Substitutions in a nanobody modelled against an antitoxin Xre/MbcA/ParS-like toxin-binding domain-containing protein

Target sequence: MKSHRDAKDSARDPRKVIAQLGTTGDELARTLGLDKDATRRMESDDIQRRIGSMLEVLSKVEPRFGSMIMAYAWYRFEPLSGFSGETAMELVRCDRVQDVLTYIDAVNAGVHA

Starting nanobody (VHH) sequence: EVQLLESGGGEVQPGGSLRLSCAASGFTFSDYFMSWYRQAPGKQREWVSTIGVEGEAHYAESVKGRFTISRDNAKNTLYLQMSSLRAEDTAVYYCAKVFSGGGTSISPSPLYWGQGTLVTVKP

Predicted starting complex, target first:
């Protein structure tokens, strides 16, 4: 349950997220697993939930890289050990956010090489 | 074996310009995100800039508008054009091989670092 980490109001502005991550609306839509018209539908409750899940992962890993832009690159491109080469992005798209968060905890503790 | 060889550092006056280069070998350069990091005396290494495989460039806020990252995949070379240099830019600058879509099992930190090249901004 992650209710305390997400804003409970509708403060998650997709344009601010785009700027923070150094990306575009089209790329963010692809990252979130949305169809090619998703930029027109970025305000739905489902999209806000997907943004929140992504940002929770990024915020947790960001201290290792020193920037949200690098955390976002890691999210999209780094194959994770023990997940058959899937990235954090792919796992989050499949509702496996907790597996990613657990992985980051293990890496931060130095348990995995 | 992966090798990253930085060059182009030196002394420069405030407001001056330098261009850093990083010659890469031992891997398929065009498949990887490449980054510059820097480390000032007595400080931890910090991220400066990253360029993706499609040429998308990203910058730390402290250097945005002054530094330009680029790559030449035909020459296996990463560049950092620095302008409007300030005393706070004095550091050893490191080239880093970062992410690929098809890499082996990798920790979140960059895999390989070059030896670094010193940039000194004189008073």
């Amino acid at each position: 349950m992650k209710s305390h980490r997400d804003a409970k109001d509708s403060a998650r502005d997709p344009r601010k997220v785009i700027a923070q991550l150094g990306t575009t609306g089209d790329e963010l839509a692809r990252t979130l697993g949305l169809d090619k018209d998703a930029t027109r539908r970025m305000e739905s409750d489902d999209i806000q939930r997907r943004i929140g899940s992504m940002l929770e992962v990024l915020s947790k890993v960001e201290p290792r890289f020193g920037s949200m832009i690098m955390a976002y690159a890691w999210y999209r491109f780094e194959p994770l050990s023990g997940f058959s080469g899937e990235t954090a992005m792919e796992l989050v798209r499949c509702d496996r956010v907790q597996d990613v968060l657990t992985y980051i905890d293990a890496v931060n503790a130095g348990v995995h090489a | 074996e992966v090798q990253l060889l930085e060059s182009g550092g030196g002394e420069v006056q405030p407001g001056g310009s330098l261009r850093l280069s990083c010659a890469a070998s031992g891997f398929t350069f065009s498949d990887y995100f490449m980054s510059w990091y820097r480390q000032a005396p007595g400080k931890q290494r910090e991220w400066v800039s990253t360029i993706g495989v499609e040429g998308e460039a990203h910058y730390a806020e402290s250097v945005k508008g002054r530094f330009t990252i680029s790559r030449d995949n035909a020459k296996n070379t990463l560049y950092l054009q620095m302008s409007s240099l300030r005393a706070e830019d004095t550091a050893v600058y490191y080239c880093a091989k970062v992410f690929s879509g098809g890499g082996t099992s990798i920790s979140p930190s960059p895999l390989y670092w070059g030896q670094g090249t010193l940039v000194t901004v004189k008073p």

The site centered on the target's helical residues F65, I69, M70, A73, W74 and F77, a largely hydrophobic patch bordered by loop residues such as G22 and S67. The starting binder covered it with F33 in CDR1, framework residue W47, T50 and H58 in CDR2, and V98 and F99 in CDR3. All structures and binding changes were computed, not measured. Each mutant was built from and compared with the baseline, the best design at that point.

S35D, in the binder's CDR1, was expected to reduce affinity. The serine had only grazed target M70, and the mutant could not be placed confidently on the target. A carboxylate is costly to strip of water, which may have made it a poor neighbor for methionine.

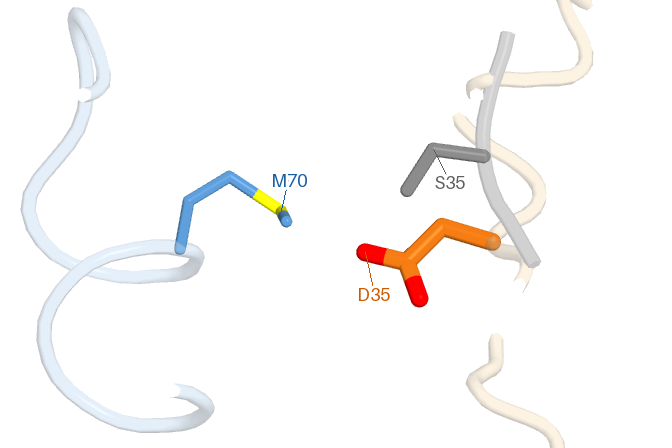
S35D is shown near target M70, with the old side chain in gray, the new one in orange and the target in blue. Here and below, any dashes link polar atoms that lie close in one sampled model; the text goes by what most predictions agree on, which may be fewer bonds.

For S35L, the predicted effect was also negative, again without a reliable binding geometry. Because a charged and a hydrophobic replacement both fared worse than serine, the space beside target M70 may have been too tight for either.

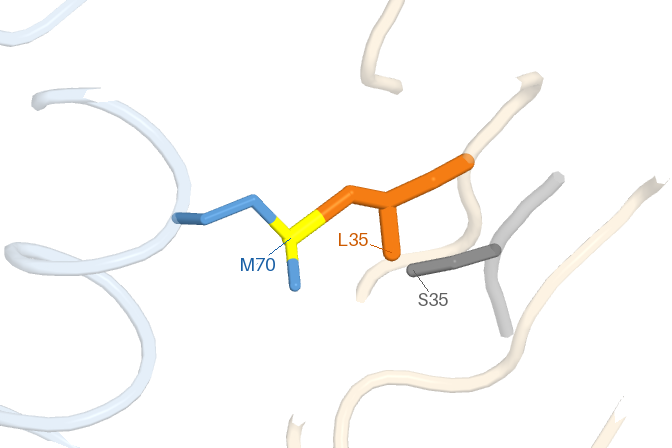
S35L is shown beside target M70.

F33H, also in CDR1, was computed to be unfavorable. The phenyl ring had rested against target A73 and F77, whereas the mutant's placement was uncertain. Histidine is smaller and more polar, and probably matched these nonpolar side chains less well.

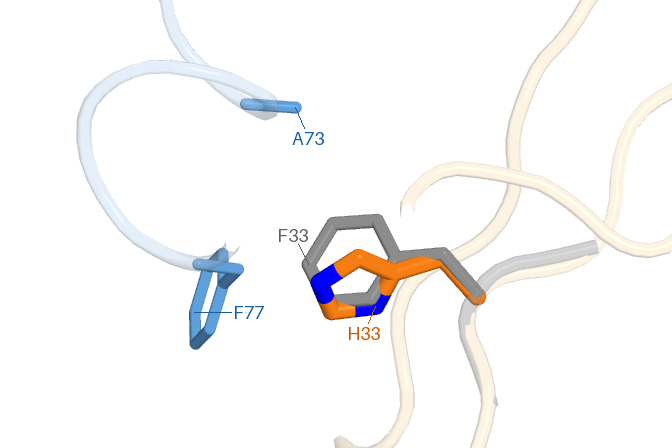
F33H is overlaid on the earlier design's pose, with target A73 and F77.

L111I, in CDR3, was expected to enhance affinity, and this mutant became the baseline. Leucine had made no persistent contact, while isoleucine packed against target F65. Moving the side-chain branch closer to the backbone apparently fitted the same hydrophobic bulk better to the aromatic ring.

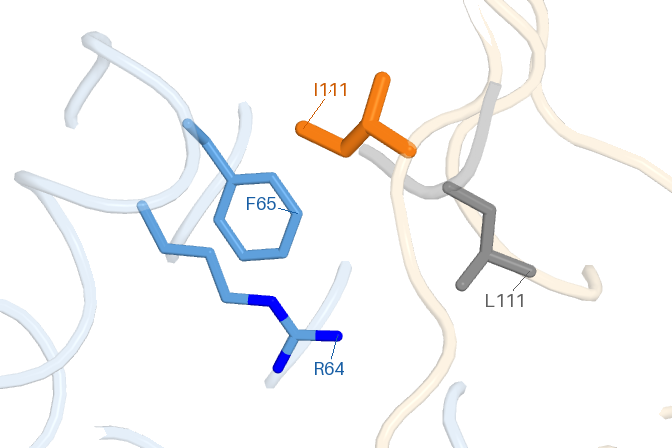
L111I is shown with target R64 and F65, the old binder overlaid on the new pose.

The predicted effect of I106T, in CDR3, was strongly negative. Isoleucine had no stable target contact and the mutant could not be positioned reliably, so the contacts did not explain the loss. One possibility was that the larger, nonpolar residue supported the shape of the loop.

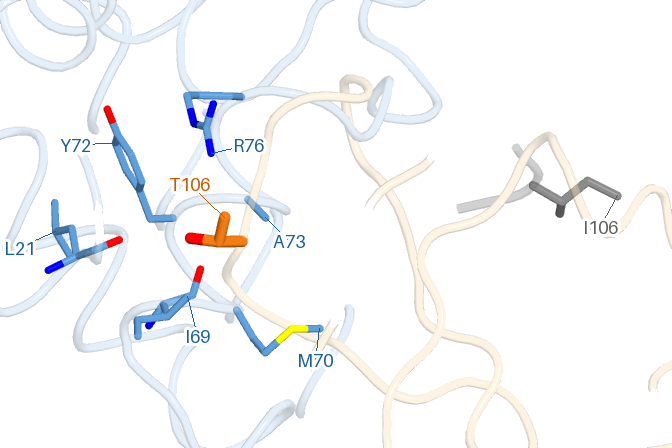
I106T is overlaid on the earlier design's pose, with target residues including I69, M70, Y72 and A73.

F33V was expected to reduce affinity sharply. It removed the CDR1 ring that lay against target A73 and F77, and no dependable arrangement of the complex emerged. Valine is hydrophobic but short, which suggested that this position needed reach as well as nonpolar character.

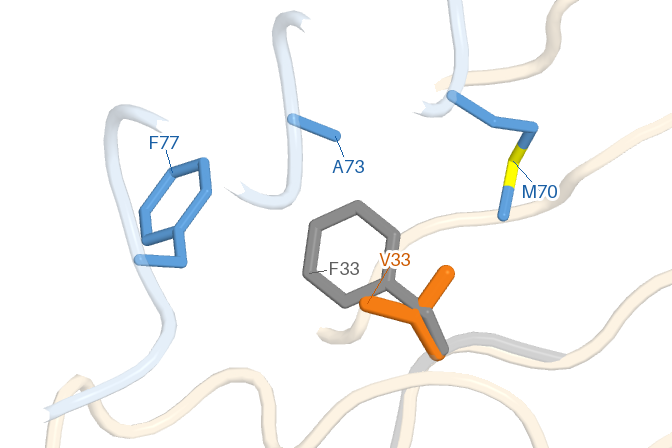
F33V is overlaid on the earlier design's pose, with target M70, A73 and F77.

T50M, in CDR2, was computed to be favorable and joined L111I in the baseline. Threonine had contacted target M70, and methionine reached A73 as well. Its longer, flexible side chain plausibly covered the hydrophobic helix surface more fully. Elsewhere, binder I106 gained a backbone hydrogen bond to target S81, while binder F99 lost contact with target M70 and binder P108 with target H112.

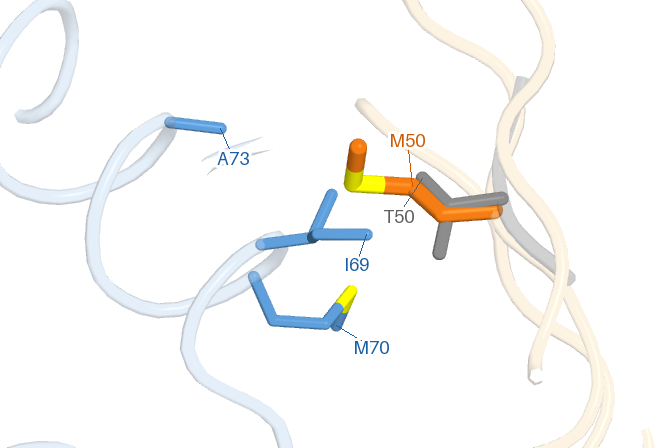
T50M is shown with target I69, M70 and A73.

M50F left predicted affinity about the same, so methionine was retained. Phenylalanine kept the contacts with target M70 and A73 and added I69. Binder F99 also regained target M70, and binder I111 reached target R64. The extra contacts brought no clear benefit, suggesting that either large hydrophobic residue filled the space adequately.

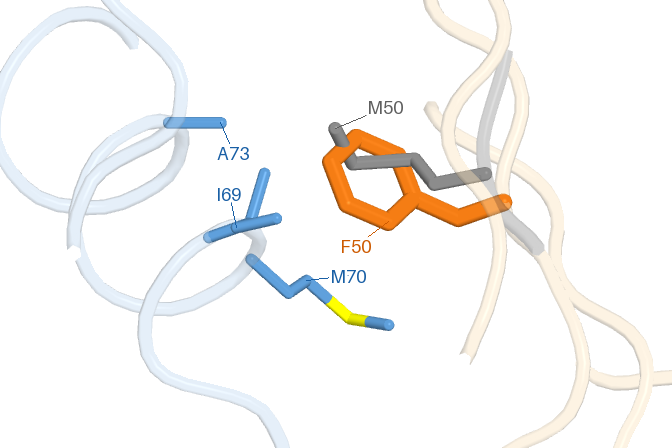
M50F is shown with target I69, M70 and A73.

P110D, in CDR3, was computed to be roughly neutral and was not adopted. Proline had only brushed target R64, and aspartate formed no lasting contact despite its complementary charge. The hydrogen bond from binder I106 to target S81 and the packing of binder P108 against target V107 both disappeared, so neither seemed essential.

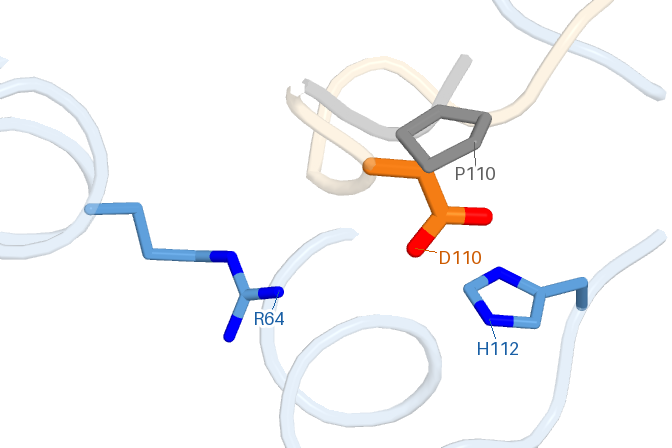
P110D is shown with target R64 and H112.

For F33Y, the predicted effect was negative. Tyrosine met target A73 and F77 as phenylalanine had, so the contacts alone gave no explanation. Its hydroxyl may have been poorly accommodated in nonpolar surroundings. Together with the histidine and valine results, this pointed to a preference for a full-sized ring without polar groups.

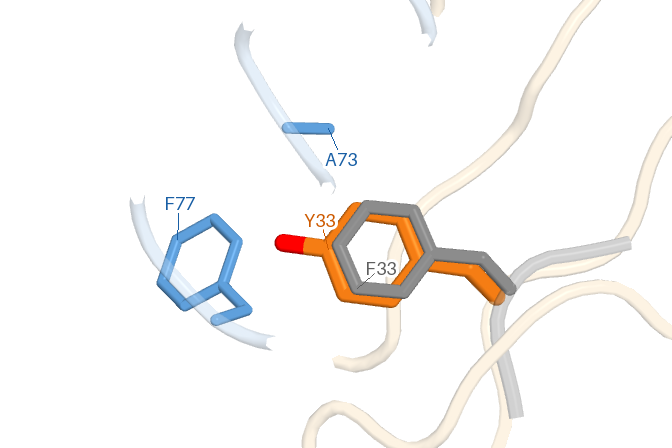
F33Y is shown with target A73 and F77.

F99L, in CDR3, was expected to reduce affinity. Both residues contacted target F65, A73 and W74, so the difference probably lay in the quality of packing. Leucine offers less surface and cannot make the ring-to-ring interactions available to phenylalanine among aromatic neighbors.

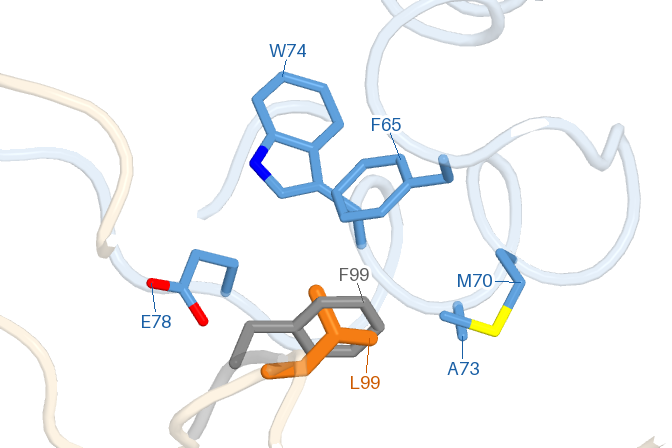
F99L is shown with target F65, M70, A73, W74 and E78.

I111G was computed to be highly unfavorable. Removing the side chain eliminated the packing against target F65, and the backbone hydrogen bonds from binder I106 to target S81 and from binder S109 to target R64 were also lost. Glycine may have both removed a hydrophobic anchor and loosened the surrounding CDR3 loop.

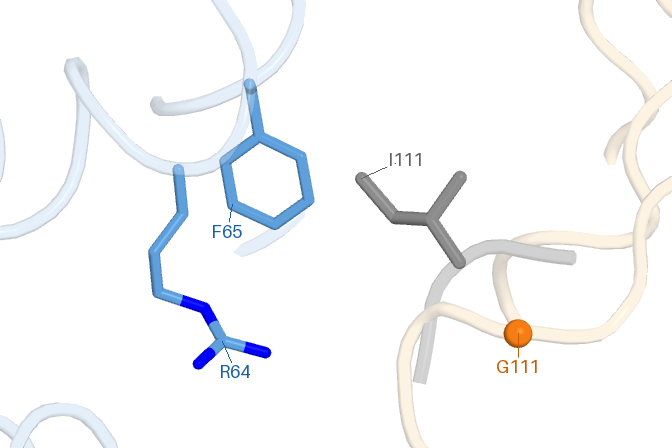
I111G is shown with target R64 and F65.

P108E, in CDR3, had little predicted effect, and the baseline was unchanged. Proline had lain against target Y103 and V107, whereas glutamate found no steady partner, and the bond from binder I106 to target S81 was again lost. The proline's packing therefore appeared dispensable.

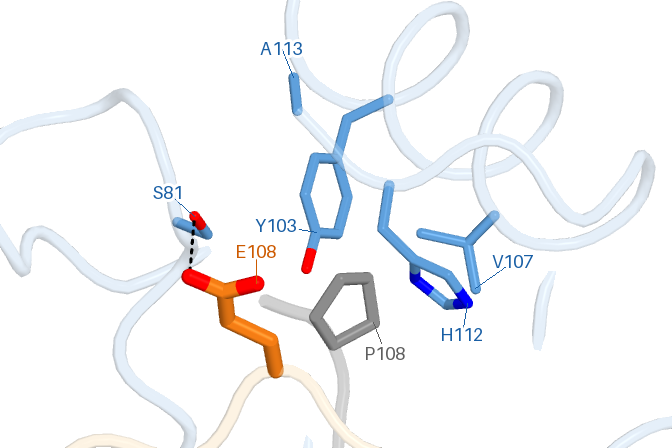
P108E is shown with target S81, Y103, V107, H112 and A113.

The predicted effect of G102R, in CDR3, was positive, and the substitution was carried forward with L111I and T50M. Glycine had made only glancing contact with target F77, and arginine made no persistent contact, leaving the gain unexplained by direct interactions. Reduced loop flexibility or a longer-range electrostatic effect might have contributed.

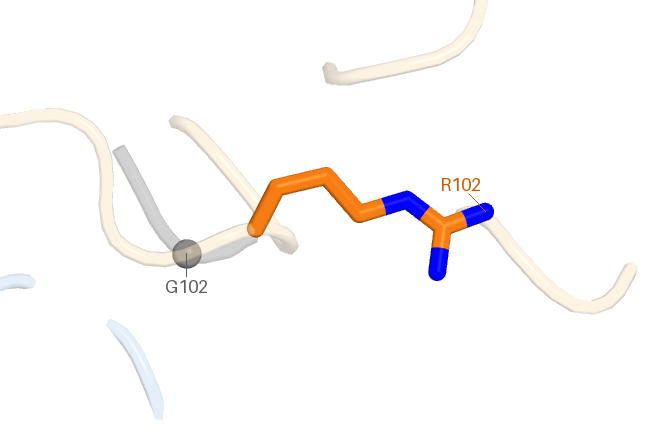
G102R is shown with no target residue close enough to be drawn.

H58Y, in CDR2, was expected to leave affinity essentially unchanged, and histidine was kept. Tyrosine preserved the packing against target I69 but lacked histidine's hydrogen bond to the backbone of target G22. Binder Y37 gained contact with target M70, while binder F33 and M50 lost target A73, and binder S109 lost its backbone hydrogen bond to target E78. These changes may have offset one another.

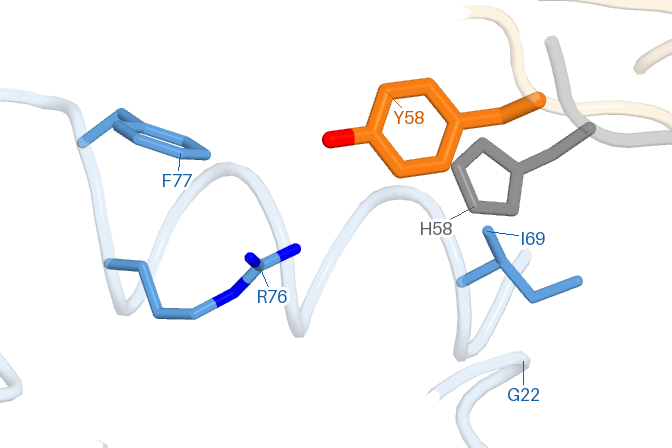
H58Y is shown with target G22, I69, R76 and F77.

P108K was computed to be unfavorable. In this baseline, proline only skimmed target R64, E78, Y103 and V107. Lysine settled against target S81 and Y103, but neighboring binder S109 lost a hydrogen bond to target E78. Since glutamate had been tolerated in the previous baseline, the penalty more likely came from that lost bond, or from positive charge near target R64, than from removing proline.

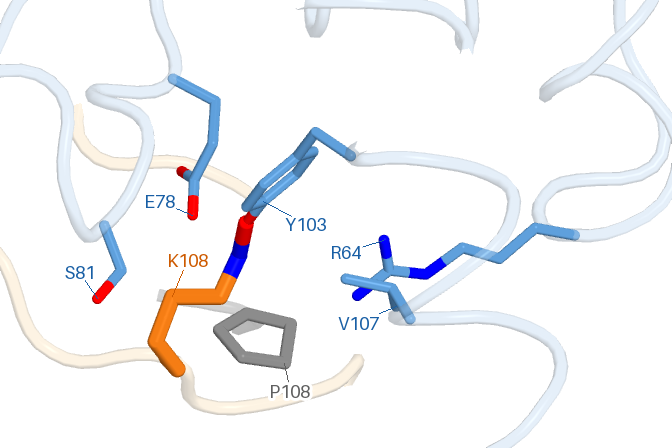
P108K is shown with target R64, E78, S81, Y103 and V107.

The best design overall combined T50M, G102R and L111I. It was computed to be far more favorable than the starting nanobody, although confidence in its predicted interface was moderate.

Final sequence: EVQLLESGGGEVQPGGSLRLSCAASGFTFSDYFMSWYRQAPGKQREWVSMIGVEGEAHYAESVKGRFTISRDNAKNTLYLQMSSLRAEDTAVYYCAKVFSGRGTSISPSPIYWGQGTLVTVKP

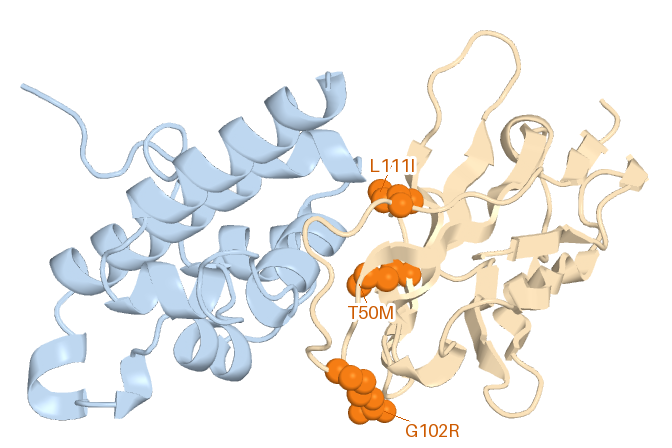
The whole final complex is shown with the target in pale blue, the binder in pale orange and the side chains changed by T50M, G102R and L111I as orange spheres.

Overall, the predictions favored closely fitted hydrophobic coverage of the target's helical patch. Phenylalanine was preferred at binder position 33, against target A73 and F77, and at position 99, against target F65, A73 and W74. Position 50 called for a large nonpolar residue, methionine or phenylalanine, over target M70 and A73. Position 111 did best with isoleucine against target F65, and position 35 with a small serine beside target M70.

Binder Y37, W47 and V98 completed this core but were not varied. Around it, hydrogen bonds linked binder H58 to target G22, binder S107 to target Y103, and binder S109 to target R64 and E78, although tyrosine served about as well at position 58. The predictions also favored R102 and I106 in CDR3 despite their lack of steady contacts in the final complex, and tolerated acidic residues at 108 and 110. They argued against aspartate or leucine at 35, smaller or more polar residues at 33, leucine at 99, threonine at 106, lysine at 108 and removal of the side chain at 111.